# Fitting a nanobody to a helical face of (S)-hydroxynitrile lyase

This site on (S)-hydroxynitrile lyase poses a problem of mixed chemistry. Aromatic and aliphatic side chains lie among lysines, amides and a glutamate, so a binder has to cover nonpolar surface while compensating the polar groups that it takes away from water.

Target sequence: MSTEKLIDRKHYVLVHGACHGAWCWYKVKPLLESSGHLVTVLDLAACGTNLKKIEDVNTISEYSEPLLQLMATIPPNEKVILVGHSLGGLNIALAMEQFPEKVAVGVFLTAFVPDTEHDTSYVMEKNLELAKTLLRPGSLFMEDLTQQKSLFSKQGYGSVPSAFIVCNDDLAIPLKFQHWMIQNAGINDVFEIKGADHMAMLCKPQELCDFLNQLAMKS

Starting nanobody: QVQLVESGGGLVQAGGSLRLSCAASGSSLSTYFVGWYRQAPGKQRDFLAVILTNGLTIYADSVKGRFTISRDNAKNTAYLQMNSLKVEDTAVYYCAAEDPYEIGDDYWGQGTQVTVSS

All structures and changes in binding described here were computed, and none was checked by experiment. Numbering runs sequentially along each chain and follows no antibody scheme. The nanobody ends at position 118, so every higher number belongs to the target.

In the starting model, the nanobody's Phe33, Phe47, Val50, Leu52 and Ile58 lay along the target helix carrying His179 and Gln183, while Thr53 and Asn54 hydrogen-bonded to Gln183. In CDR3, Ile103 rested on target Asn127 and Phe177, and Asp106 formed a salt bridge with Lys176. Framework Asp46 paired with target Lys194. Each variant was made from the working design, meaning the best one up to that point, and was compared with it.

## CDR2 and the surface around target Gln183

The CDR2 edits L52N and I58Y were together predicted to impair binding. Leu52 had packed against target Gln183, and Ile58 against Ile182 and Val190. The variant could not be placed reliably, so its new contacts were unknown. An amide may have been a poor substitute for leucine's nonpolar surface, or tyrosine too bulky for an aliphatic patch, but the two effects were not separated.

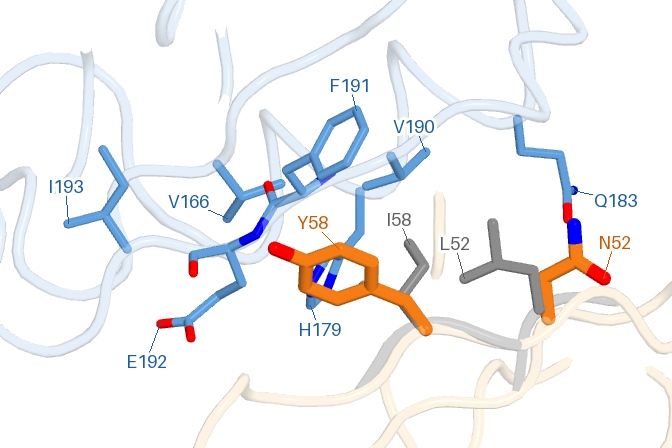
L52N and I58Y are overlaid on the earlier pose near target His179, Gln183 and Val190, with old side chains gray, new ones orange and target residues blue. Only one of the repeated predictions is pictured each time, with dashes for its possible hydrogen bonds; the text goes by what most predictions agree on, which may be fewer bonds.

Pairing I58Y with P100L in CDR3 also gave weaker predicted binding. Pro100 had only grazed target Trp180, and again no dependable arrangement emerged. The shared tyrosine made Ile58's lost packing a reasonable suspect, although removing a proline could also have loosened CDR3. The starting nanobody remained the working design.

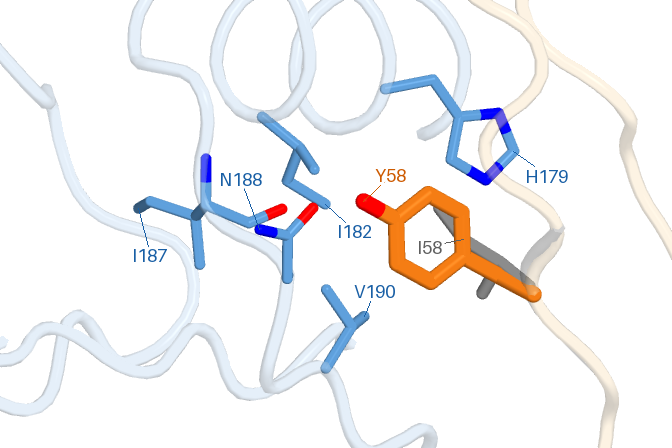
I58Y is superimposed on the earlier pose beside target His179, Ile182 and Val190.

## Polar and peripheral positions in CDR3 and CDR2

D99K, in CDR3, left predicted binding about the same. Both aspartate and lysine made only marginal contact with target Lys176, and the nanobody's Tyr101 gained packing against Trp180. Tolerance of a charge reversal suggested that this aspartate supplied little direct attraction. The edit was not kept.

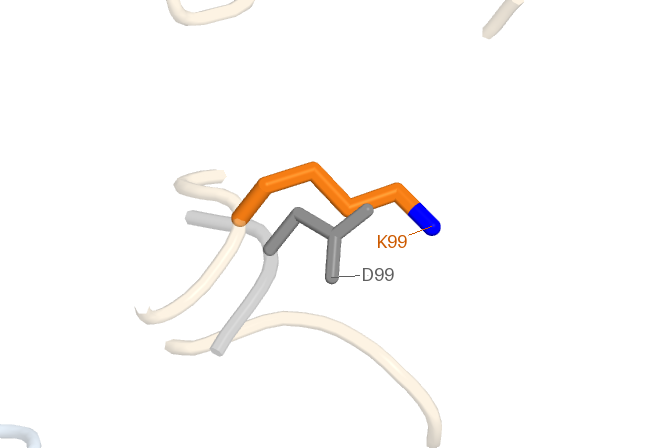
D99K is shown with no target residue close enough to draw.

D106W, farther along CDR3, was expected to hurt. Asp106 had formed a salt bridge with target Lys176, and the tryptophan variant had no trustworthy pose. An indole offers more surface but no negative charge, so the missing ion pair was a plausible cause, perhaps compounded by bulk.

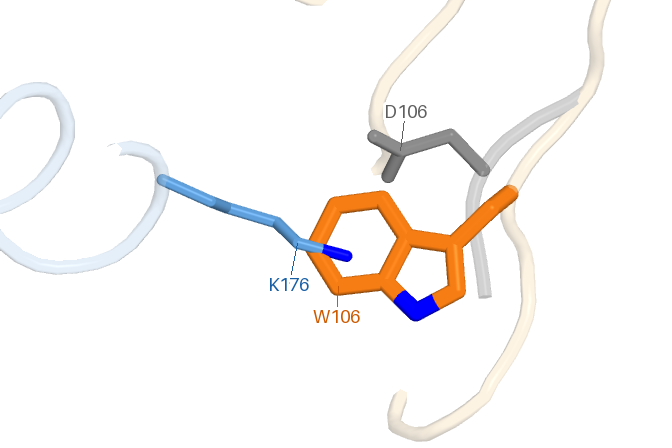
D106W is laid onto the earlier pose next to target Lys176.

Combining Y59R in CDR2 with Y101W in CDR3 made no appreciable difference to predicted binding. Arg59, like the tyrosine, only brushed target Glu192, with no salt bridge despite the complementary charges. Trp101 kept a glancing contact with target Lys126 and added another with Tyr122. Both side chains apparently stayed too peripheral to matter, and neither was adopted.

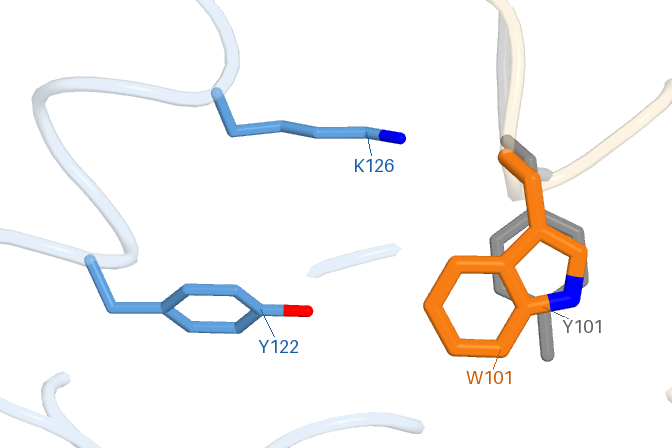
Y101W appears with target Tyr122 and Lys126.

The single CDR2 edit N54D was predicted to destabilize the complex. Asn54 had packed against target Gln183 and made a backbone hydrogen bond with it, whereas the variant's placement was uncertain. Aspartate has nearly the same shape but exchanges a hydrogen-bond donor for a charge, which may have been costly to desolvate against a neutral glutamine.

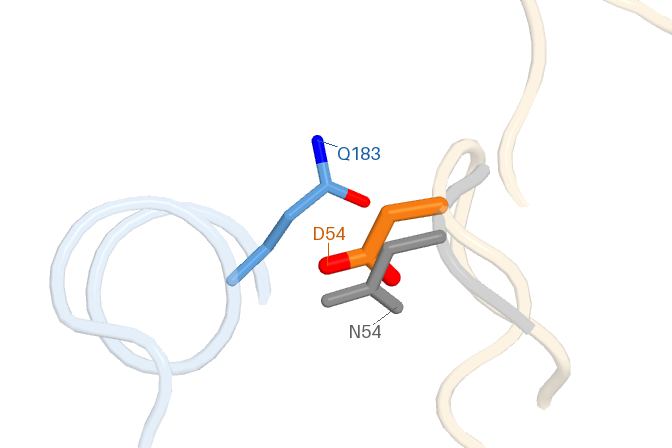
N54D is shown beside target Gln183.

## The CDR3 tip and the neighbouring loops

E102D with I103L, two conservative edits in CDR3, was predicted to improve binding. Glu102 had scarcely reached target Lys176, but Asp102 made a backbone hydrogen bond with it. Leu103 retained the packing on target Asn127, though not isoleucine's contact with Phe177. A shorter acid and a differently branched neighbour may have let the loop settle against the lysine, but neither edit could be credited alone. This variant became the working design.

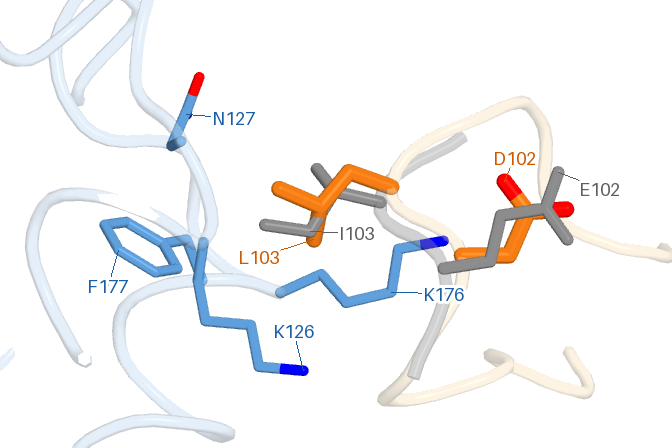
E102D and I103L are drawn with target Lys126, Asn127, Lys176 and Phe177.

Predicted binding was much weaker with F33T in CDR1 and D102W in CDR3. Phe33 had spanned target His179, Trp180 and Gln183, and Asp102 had held the new hydrogen bond to Lys176. No reliable model showed what replaced those contacts. Threonine cannot cover the area of a phenyl ring, and tryptophan may have crowded the loop tip, so either edit could have been responsible.

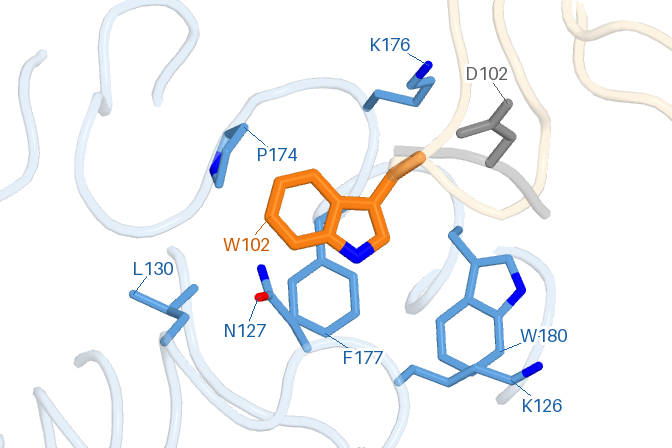
D102W is overlaid on the earlier pose among target residues including Lys126, Lys176, Phe177 and Trp180.

G104D in CDR3 was predicted to be roughly neutral. Gly104's backbone hydrogen bond to target Lys176 gave way to a slight contact from Asp104, while the nanobody's Leu103 picked up a backbone bond to the same lysine. The exchange appeared to be even, and the working design kept its glycine.

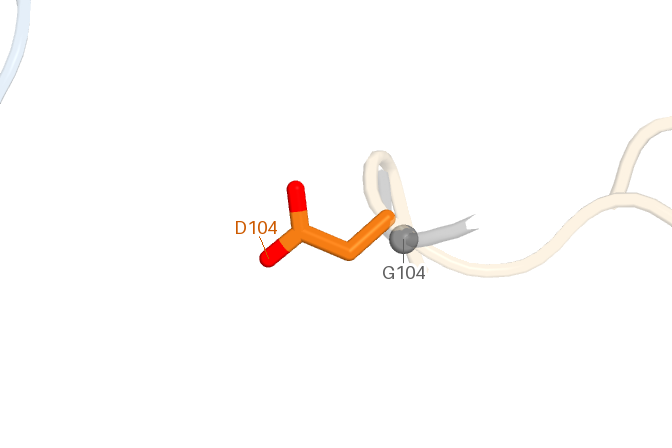
G104D is shown without target residues, none being near enough to draw.

Together, L56Y in CDR2 and D99Y in CDR3 were expected to hurt badly. Leu56 had skimmed target Ile182, Ile187, Asn188 and Val190, and Asp99 had lain at the fringe of Lys176. The variant could not be docked with confidence. The larger rings may have been hard to accommodate, but such light original contacts did not explain so large a loss.

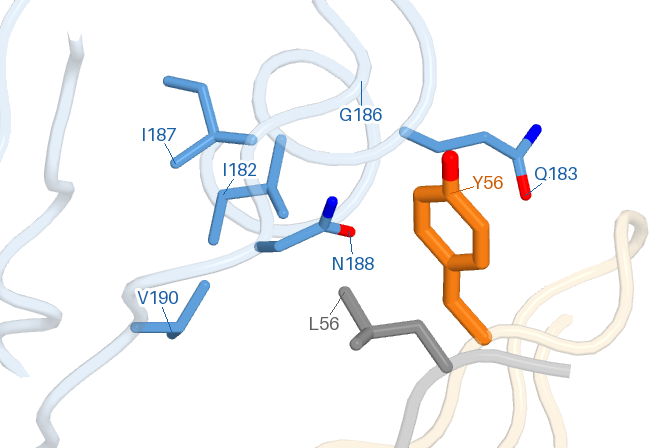
L56Y appears near target Ile182, Ile187, Asn188 and Val190.

F33W in CDR1 with N54L in CDR2 was predicted to destabilize the complex severely. Both original residues had met target Gln183, with Phe33 also covering His179 and Trp180, and the new contacts could not be established. Enlarging the ring may have overfilled its space, while leucine removed an amide from a hydrogen-bonded turn. Their separate costs remained unknown.

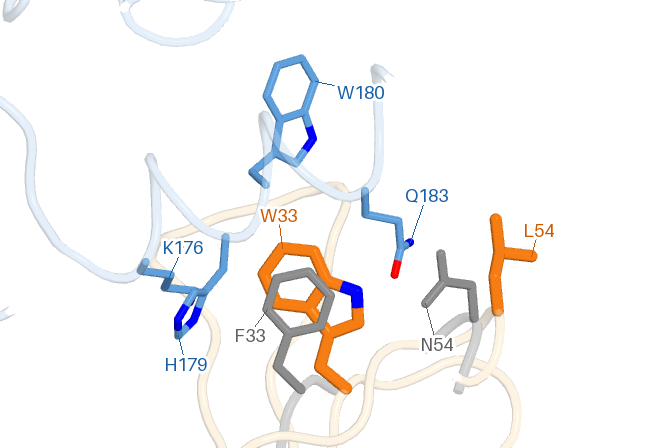
F33W and N54L are drawn with target Lys176, His179, Trp180 and Gln183.

On its own, D99A made predicted binding far weaker. Asp99 had made little contact with target Lys176, and the alanine variant had no well-defined pose, so the contacts offered no explanation. Since lysine had been tolerated here, a polar side chain may have supported the shape of CDR3, although that earlier test preceded the edits at 102 and 103.

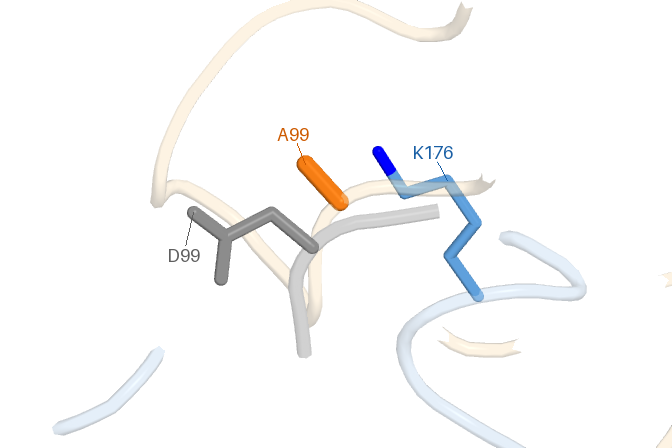
D99A is shown near target Lys176.

## Around the target's lysines and Glu192

The CDR3 pair P100D and L103H was predicted to impair binding. Where Pro100 had grazed target Trp180, Asp100 formed a salt bridge with Lys126, but His103 lost leucine's packing on Asn127 and found no steady partner. Elsewhere, Ile58 gained packing on target His179, and Tyr101 on Asn127 and Lys176. Against those gains, the nanobody lost Asp46's salt bridge to Lys194, Leu52's packing on His179 and Asp102's backbone bond to Lys176. The new ion pair seemed to come with a wider rearrangement that cost more than it returned.

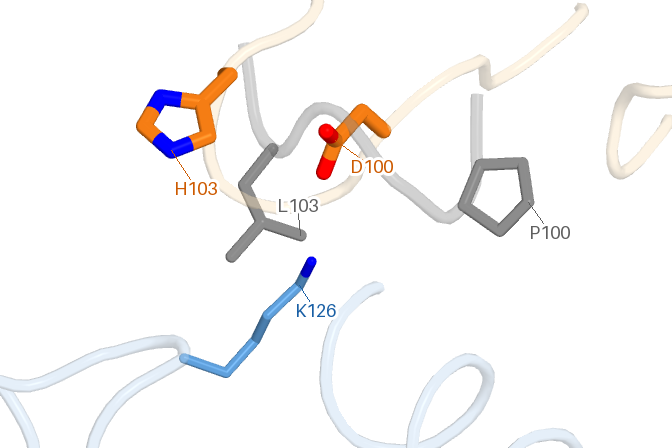
P100D and L103H are shown with target Lys126, the earlier binder superimposed on the new pose.

D105L in CDR3 was expected to help. Asp105 had only brushed target Lys176, whereas Leu105 made a backbone hydrogen bond with it. Pro100 and Leu103 gained backbone bonds to target Lys126 and Lys176 respectively, and Ile58 gained packing on His179, although Phe47 lost its contact with Glu192. A leucine side chain cannot hydrogen-bond, so the benefit probably came from how the loop presented its main chain. The edit joined the working design.

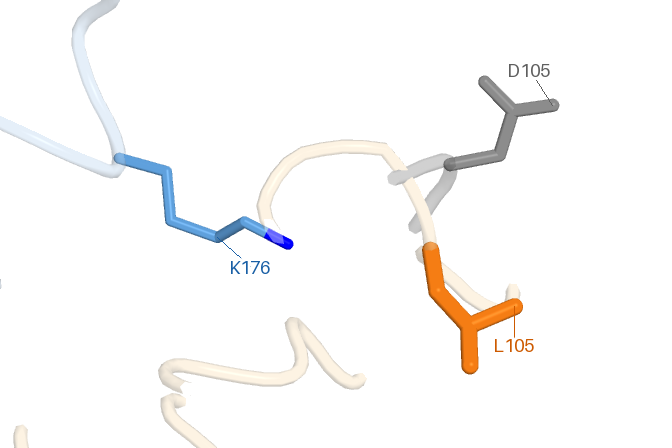
D105L is drawn beside target Lys176.

With Y101D and G104D added to CDR3, predicted binding became much stronger. Tyr101 had lightly touched target Lys126 and Trp180, and Asp101 kept only the first of these contacts. Position 104 stayed at the edge of Lys176. Leu103 gained packing on Lys126 but lost its backbone bond to Lys176. These modest shifts did not account for the size of the gain, though longer-range attraction between the added acids and the lysines may have contributed. G104D had been neutral before Leu105 was present, so that test could not assign the credit to Y101D. Both edits were carried forward.

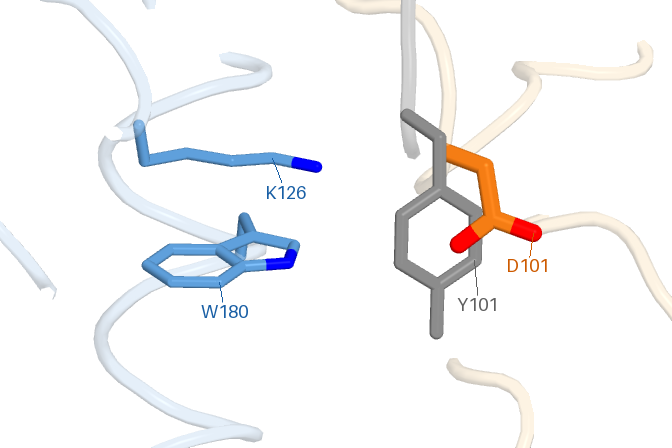
Y101D appears with target Lys126 and Trp180.

Y59W in CDR2 weakened predicted binding. Tyrosine and tryptophan each made only a glancing contact with target Glu192, leaving the loss unexplained by contacts. Flexible arginine had been tolerated here alongside Y101W, so the broad, rigid indole may have fitted its surroundings less well. Tyr59 stayed.

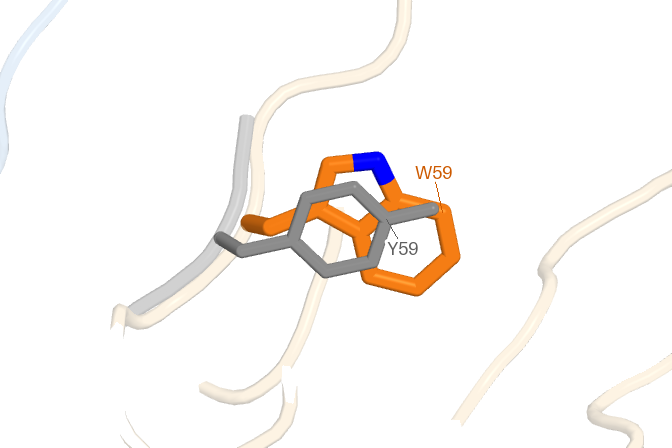
Y59W is shown with no target residue within drawing distance.

D99G with L103R, both in CDR3, was predicted to impair binding greatly. In the working design, Asp99 now made a backbone hydrogen bond to target Lys176, which glycine preserved. Leu103 had packed against Lys126, Asn127, Lys176 and Phe177, but arginine held no stable contact. Asp102 gained a hydrogen bond to Asn127 and Asp104 a backbone bond to Lys176, while the backbone bonds from Pro100 to Lys126 and from Asp102 and Leu105 to Lys176 disappeared. A cation probably sat poorly between the lysines, and glycine may have loosened the loop. Neither edit was kept.

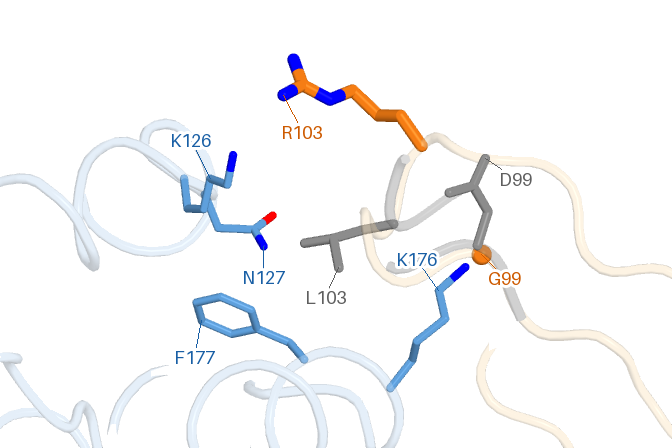
D99G and L103R are drawn with target Lys126, Asn127, Lys176 and Phe177.

## The whole interface

The best design overall carried Y101D, E102D, I103L, G104D and D105L, all in CDR3. Its predicted binding was much stronger than that of the starting nanobody, and its interface was modelled with confidence.

Final nanobody: QVQLVESGGGLVQAGGSLRLSCAASGSSLSTYFVGWYRQAPGKQRDFLAVILTNGLTIYADSVKGRFTISRDNAKNTAYLQMNSLKVEDTAVYYCAAEDPDDLDLDYWGQGTQVTVSS

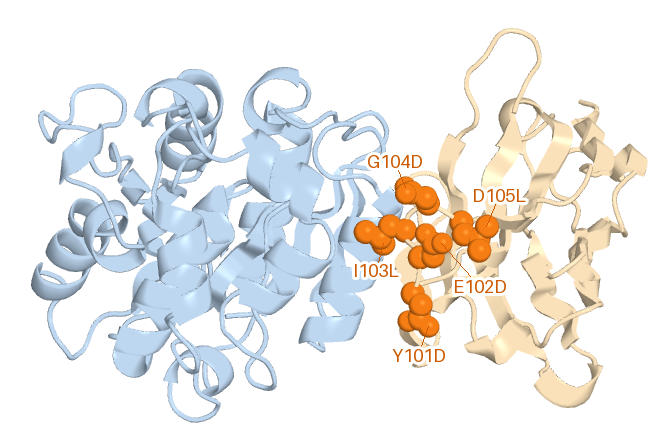
The final complex is shown with the target pale blue, the nanobody pale orange and the side chains that differ from the start as orange spheres.

Around target His179 and Gln183, the predictions favored keeping the nanobody's original surface: aromatic Phe33, aliphatic Leu52 and Ile58, and neutral, polar Asn54. Of these, only Asn54 was tested alone. Phe47, Val50, Thr53 and the Asp46 salt bridge to target Lys194 also belonged to the modelled interface but were never varied.

Near target Lys126 and Lys176, the predictions favored an acidic CDR3 arranged for backbone hydrogen bonding, with an aliphatic side chain at 103, leucine at 105 and Asp106 available for its salt bridge. Acid did not suit every position, since replacing Asp105 was expected to help and introducing Asp54 to hurt. The predictions argued against alanine at 99 and tryptophan at 59 or 106. With less certainty, because those edits came in pairs, they also disfavored larger aromatics at 33, 56, 58 and 102, and histidine or arginine at 103.